# Shaping a minibinder against a bacterial thymidine kinase

A methionine on a surface loop is the most distinctive residue at this site on thymidine kinase from an unclassified Bacillota bacterium. Its flexible, nonpolar side chain offers a packing surface, while its backbone can form hydrogen bonds. The starting design, a helical minibinder of 89 residues, met this loop and its surroundings with its first two helices. All structures, and all gains, losses and neutral effects, were computed rather than measured.

Target sequence: MRSIFFISGVFDSGKTTRLIKIFNDLPMGEAEGFACVKIYNDQQDTVGYALRRLSTNEELMFIYDKRFYDDSFEGHFEYERFVFSKNALRYVSDVIDKALKEPIIKTVFLDEIGTLELNDLGFNDILRKMIRSDKNIYLCINDRHIDDISRKYGINQYHCI

Starting binder: MKKKKKKSKKAELKAKVKKVIKEALALNKKAKKFVKNSPEFKKNYDNFEKAYKELKKAMDDNDIEEMKKTFEDLKKQMEKLEKDVEKAQ

Substitutions always refer to the binder, and each variant was made from the running best and compared with it.

## 1. Lys32Met, Glu49Arg, Lys53Ala and Lys56Tyr

In helix 1, Lys32 formed a salt bridge with target Glu30 and, like Glu49 in helix 2, hydrogen-bonded to the backbone of target Met28. Also in helix 2, Lys53 bonded to the backbone of target Leu26, and Lys56 to target Asn57 and the Leu54 backbone.

Predicted binding was greatly reduced, and no reliable pose emerged. Replacing so many polar anchors together probably left the helices poorly located.

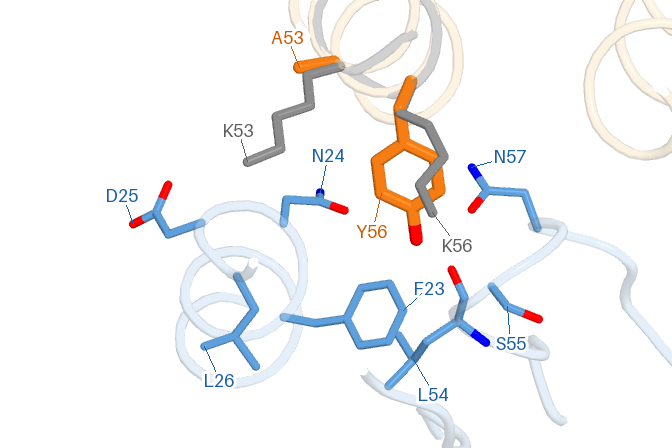
Lys56Tyr and Lys53Ala overlaid on the earlier pose near target Leu26, Leu54 and Asn57, with old side chains gray, new ones orange and target residues blue. In every panel, a dashed line is a polar contact in that particular model; the text counts only contacts that most of the models share.

## 2. Asn28Gln

Binder Asn28, in helix 1, lay against target Met28 and hydrogen-bonded to its backbone.

The modelled interaction got weaker. Glutamine kept both contacts, but binder Lys32 lost its bond to the same backbone and its packing on target Glu30. The extra methylene may have crowded this neighbor.

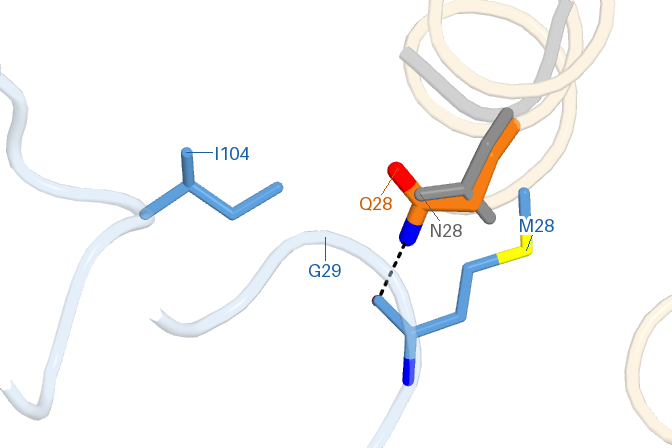
Asn28Gln beside target Met28, Gly29 and Ile104.

## 3. Ile21Lys, Lys22Tyr, Tyr45Trp and Phe48Leu

In helix 1, Ile21 rested on target Thr56 and Lys22 paired with target Glu58. In helix 2, Tyr45 grazed target Met28 and Phe48 packed against it.

The variant was far inferior by the score. The new Lys21 bonded to the backbone of target Ser55, but Tyr22 only brushed target Thr56, and Trp45 and Leu48 made no lasting contact. Binder Asn28 and Lys32 also released the target Met28 backbone. The lost salt bridge and looser hold on the loop plausibly contributed.

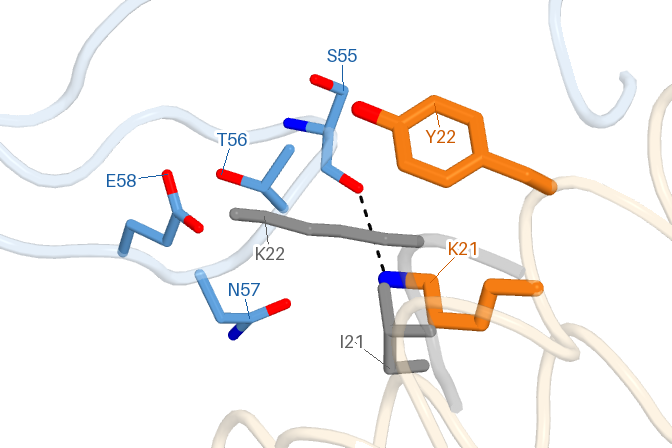
Ile21Lys and Lys22Tyr facing target Ser55, Thr56, Asn57 and Glu58.

## 4. Ile21Tyr, Lys22Glu, Tyr45Phe and Lys56Gln

These substitutions replaced the binder residues that packed on target Thr56, paired with Glu58, grazed Met28 and bonded to Leu54 and Asn57, respectively.

The combination was predicted to be strongly deleterious, and the binder could not be placed with confidence. Glu22 might repel target Glu58, although its effect was not isolated.

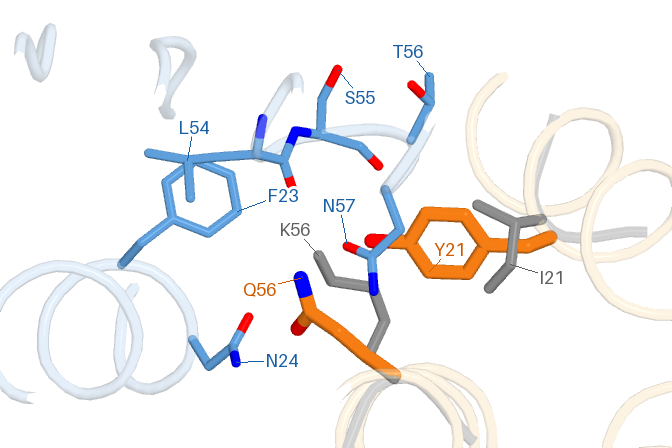
Lys56Gln and Ile21Tyr overlaid on the earlier pose near target Leu54, Thr56 and Asn57.

## 5. Ile64Leu

Binder Ile64, in helix 3, had no persistent contact with the target.

Predicted binding was essentially unchanged. Leucine made no contact either, as might be expected of an isomeric exchange away from the interface.

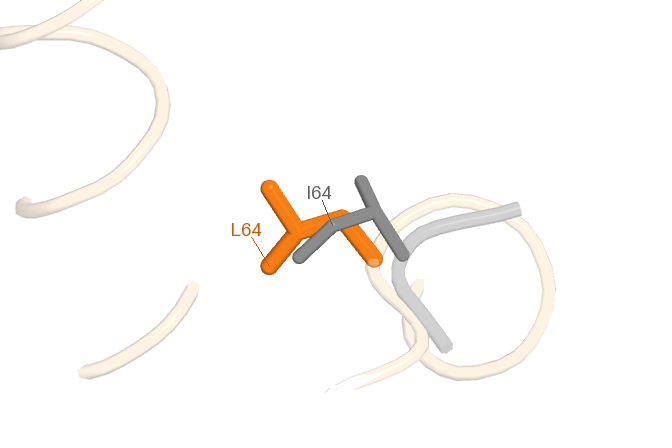
Ile64Leu, with no target residue near enough to be drawn.

## 6. Lys56Arg

Binder Lys56 hydrogen-bonded to target Asn57 and the Leu54 backbone.

Arginine was predicted to impair binding. It retained these bonds and added the backbone of target Ser55, but binder Leu25 and Tyr52 lost contacts with that serine, and binder Asp60 lost its bond to target Asn57. In this setting, the larger guanidinium group seemed to gain at its neighbors' expense.

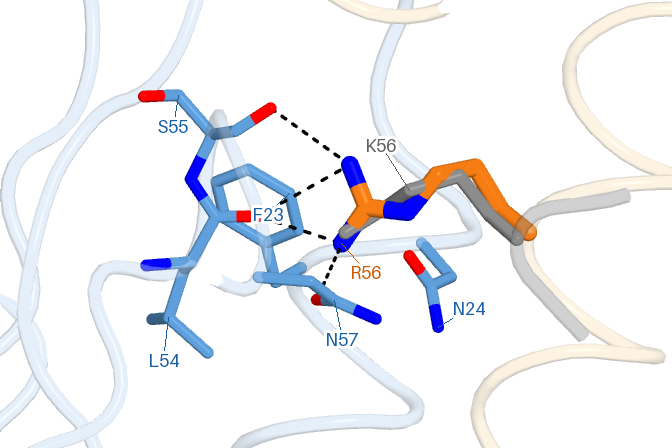
Lys56Arg among target Asn24, Leu54, Ser55 and Asn57.

## 7. Ile21Gln, Asn28Trp, Lys32Arg and Tyr52Glu

Binder Ile21 packed on target Thr56, while Asn28 and Lys32 held the target Met28 backbone and Lys32 paired with Glu30. Binder Tyr52, in helix 2, spanned two loops, lying on target Met28 and bonding to the Ser55 backbone.

The modelled interaction became much weaker. Gln21 bonded to target Asn57, Trp28 and Arg32 reached target Ile104, and Glu52 still touched target Met28. However, the Glu30 salt bridge and the bonds to the Met28 backbone disappeared, and binder Lys56 released target Leu54 and Asn57. The new packing apparently could not compensate.

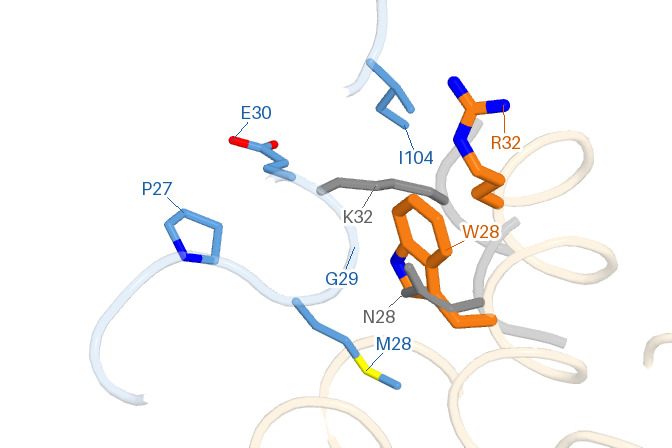
Asn28Trp and Lys32Arg near target Met28, Glu30 and Ile104.

## 8. Tyr45Phe, Glu49Lys, Lys56Arg and Asp60Asn

All these positions lay in helix 2. Tyr45 and Glu49 touched target Met28, and Lys56 bonded to target Leu54 and Asn57. Asp60 formed a salt bridge with target Arg52, on a strand, and hydrogen bonds with target Asn24 and Asn57.

Predicted binding fell sharply. Arg56 was well supplied with hydrogen bonds, but Phe45 left the target, and Lys49 and Asn60 barely reached it. Removing both carboxylates probably cost polar contacts that nothing adequately replaced.

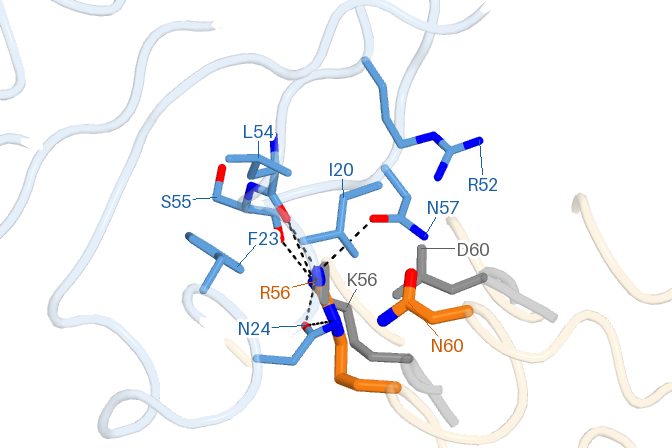
Lys56Arg and Asp60Asn near target Asn24, Arg52, Leu54 and Asn57.

## 9. Lys32Tyr, Glu49Asp, Lys56Gly and Asp60Asn

Binder Lys32 and Asp60 made salt bridges with target Glu30 and Arg52, while Glu49 and Lys56 bonded to the backbones of target Met28 and Leu54.

This set was predicted to be highly deleterious. Asp49 preserved the glutamate's contacts and Tyr32 leaned on target Ile104, but Gly56 and Asn60 hardly touched the target. The missing salt bridges and lysine hydrogen bonds offered a likely explanation, and glycine may also have destabilized the helix.

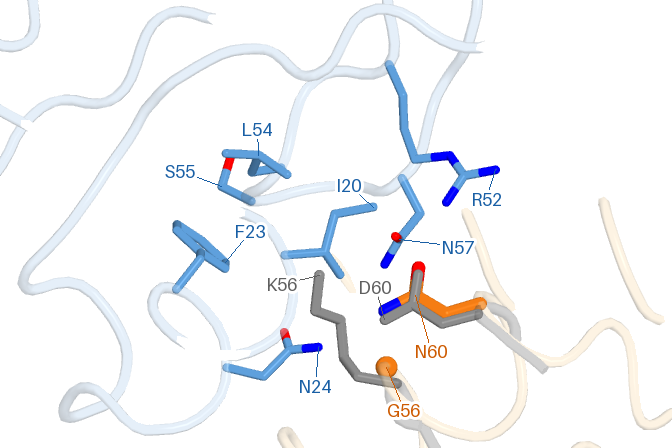
Asp60Asn and Lys56Gly opposite target Asn24, Arg52, Leu54 and Asn57.

## 10. Lys10Ile, Lys18Ile, Lys32Arg and Asp60Phe

In helix 1, Lys10 had no stable contact, Lys18 skimmed target Asn57, and Lys32 held target Met28 and Glu30. Binder Asp60 bonded to target Asn24, Arg52 and Asn57.

Predicted binding improved, and this variant became the running best, with all its substitutions carried forward. Ile10 stayed clear of the target, whereas Ile18 packed on target Asn57 and Glu58. Arg32 kept the Glu30 salt bridge and reached target Ile104. Phe60 traded polar contacts for packing on target Thr17, Ile20 and Lys21. Broader nonpolar contact probably helped, but no single substitution could be credited.

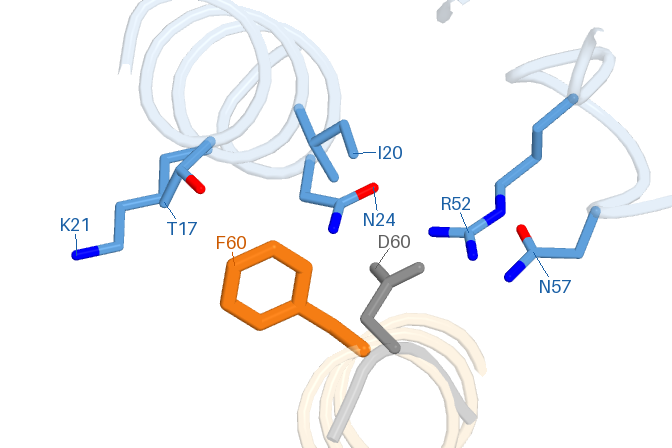
Asp60Phe among target Thr17, Ile20, Lys21 and Arg52.

## 11. Tyr52Ile

Binder Tyr52 lay on target Met28 and hydrogen-bonded to the Ser55 backbone.

The modelled interaction weakened greatly. Isoleucine still touched the methionine but could not bond to the serine. Binder Glu49 lost its bond to the target Met28 backbone, and binder Lys22 came close to the like-charged target Arg53. These wider shifts suggested that the long aromatic side chain had helped to seat the binder across both loops.

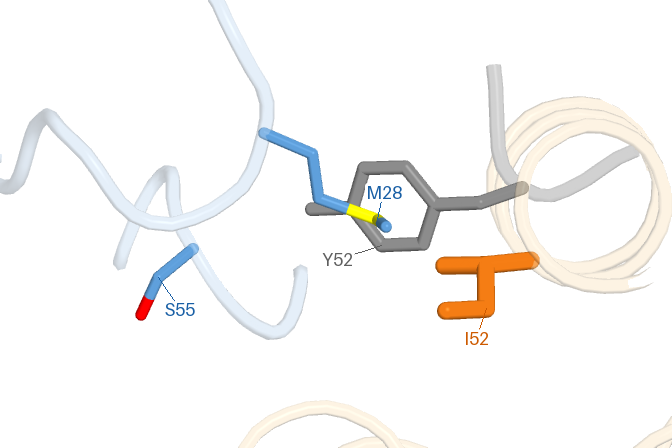
Tyr52Ile with target Met28 and Ser55.

## 12. Lys22Arg, Arg32Lys, Met59Tyr and Phe60His

Binder Lys22 and Arg32 paired with target Glu58 and Glu30. In helix 2, Met59 rested on target Asn57, and Phe60 on the patch around target Ile20.

The variant was inferior by the score. Both salt bridges survived and Tyr59 stayed on target Asn57, but Arg22 approached target Arg53, Lys32 did not reach target Ile104, and His60 turned to target Arg52. Charge repulsion and lost nonpolar packing were both possible causes.

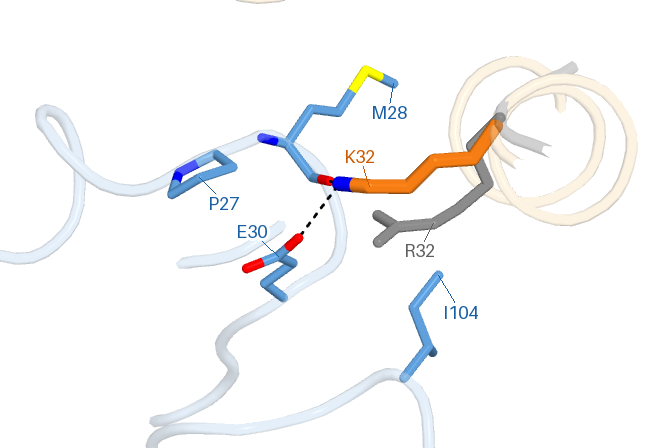
Arg32Lys near target Met28, Glu30 and Ile104.

## 13. Lys56Arg

In the running best, binder Lys56 packed on target Asn24 and Asn57 and bonded to Asn57 and the Leu54 and Ser55 backbones.

This time the substitution was predicted to be about neutral. Arginine kept the hydrogen bonds, added one to target Asn24 and touched target Phe23, while binder Tyr52 again lost its bond to target Ser55. Gains and losses may have balanced here; the contrast with variant 6 showed that the surrounding design mattered.

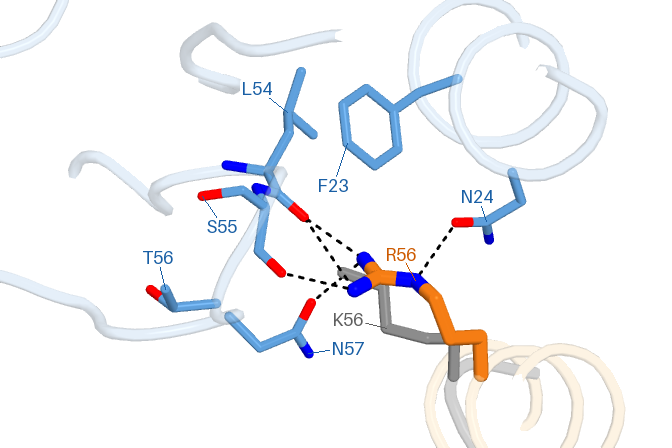
Lys56Arg beside target Phe23, Asn24, Ser55 and Asn57.

## 14. Lys29Glu

Binder Lys29, in helix 1, formed a salt bridge with Glu102 on a target loop.

Predicted binding hardly changed. Glutamate made no sustained contact, and binder Arg32 lost its packing on target Glu30. The bridge to Glu102 presumably contributed little, as is common for ion pairs exposed to water.

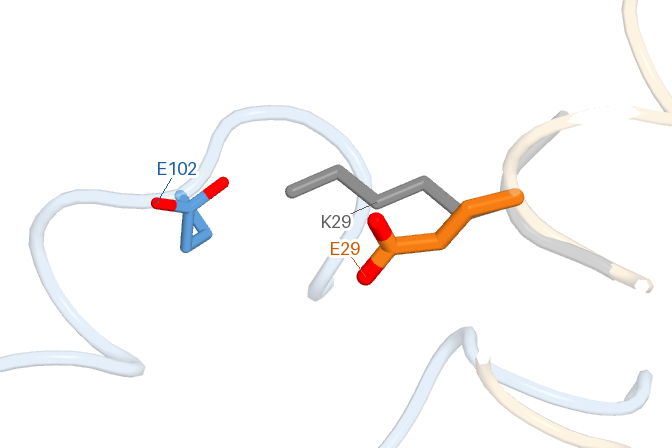
Lys29Glu opposite target Glu102.

## 15. Met59Tyr

Binder Met59 packed against target Asn57.

On its own, tyrosine was predicted to impair binding. It still touched the asparagine, but binder Lys53 lost its bond to the target Asp25 backbone, and binder Lys56 lost contacts with target Asn24 and Ser55. The same losses had appeared in variant 12, suggesting that the rigid ring nudged helix 2.

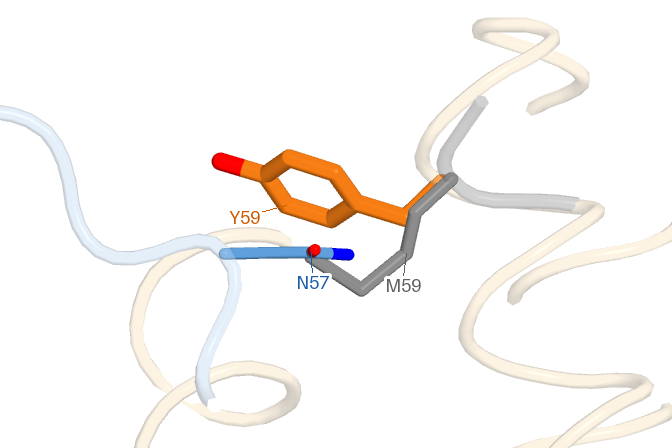
Met59Tyr against target Asn57.

## 16. Ile18Ser, Leu25Met, Asn28Trp and Lys56Arg

In helix 1, Ile18 packed on target Asn57 and Glu58, Leu25 on target Met28 and Ser55, and Asn28 on target Met28. Binder Lys56 bonded to the target's Leu54 to Asn57 segment.

Predicted binding was reduced. Ser18 made only glancing contact, Met25 shifted from target Ser55 toward Gly29, and Arg56 kept most of the lysine's bonds. Trp28 reached target Ile104, but the salt bridges to target Glu30 and Glu102 vanished. Glu30 had also lost its partner in variant 7, so tryptophan may have crowded binder position 32.

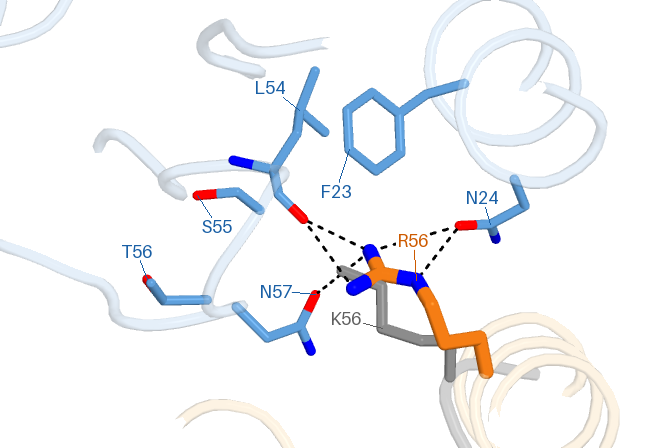
Lys56Arg near target Phe23, Asn24, Leu54 and Asn57.

## 17. Phe48Leu

Binder Phe48, in helix 2, packed against target Met28.

The modelled interaction got stronger, and the substitution was kept. Leucine remained on the methionine, binder Lys29 reached target Ile104, and binder Lys53 and Lys56 bonded to target Asn24. Some contacts were lost, including the bond from binder Asn28 to the target Met28 backbone. The smaller side chain may have let the helices settle more favorably, though the contacts alone did not explain the gain. The same substitution had been present in variant 3, where its companions probably masked any benefit.

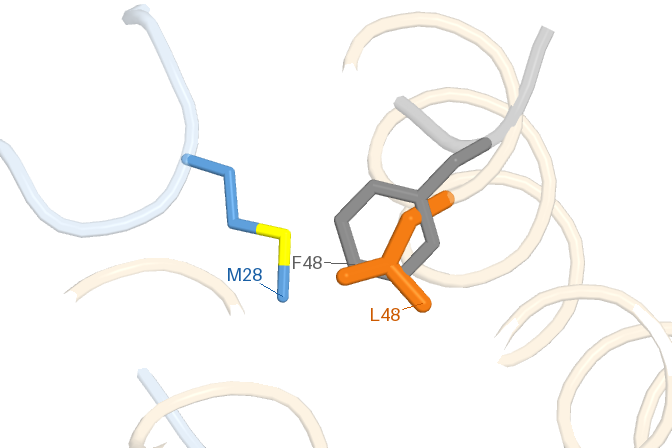
Phe48Leu against target Met28.

## The final design

Variant 17 was the overall best, carrying Lys10Ile, Lys18Ile, Lys32Arg, Phe48Leu and Asp60Phe. It was superior to the starting design by the score, and its interface was predicted with confidence.

Final binder: MKKKKKKSKIAELKAKVIKVIKEALALNKKARKFVKNSPEFKKNYDNLEKAYKELKKAMFDNDIEEMKKTFEDLKKQMEKLEKDVEKAQ

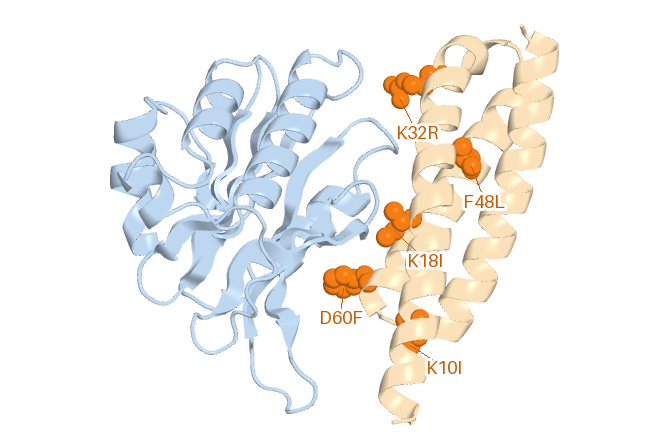
The final complex, with the target pale blue, the binder pale orange and side chains that differ from the start as orange spheres.

## What the target wants from a binder

The predictions favored enclosing target Met28 with binder Leu25, Asn28, Leu48, Glu49 and Tyr52, with Glu49 also bonding to its backbone. Single substitutions supported leucine over phenylalanine at 48, asparagine over glutamine at 28 and, most strongly, tyrosine over isoleucine at 52.

Around this center, they favored positive side chains at binder positions 22 and 32, facing target Glu58 and Glu30, and long hydrogen-bond donors at 53 and 56 for the target backbone. Arginine at 56 was at best equal to lysine, and the charge at 29 was dispensable. Nonpolar residues suited the remaining surface: isoleucine at 18 and 21, methionine at 59 and phenylalanine at 60, although only Met59 was tested alone.

The predictions argued against enlarging binder positions 28 and 59, shortening 52, or removing several polar anchors together. A new contact often came at the cost of a neighbor's, so the favored side chains were those that fitted the interface as a whole.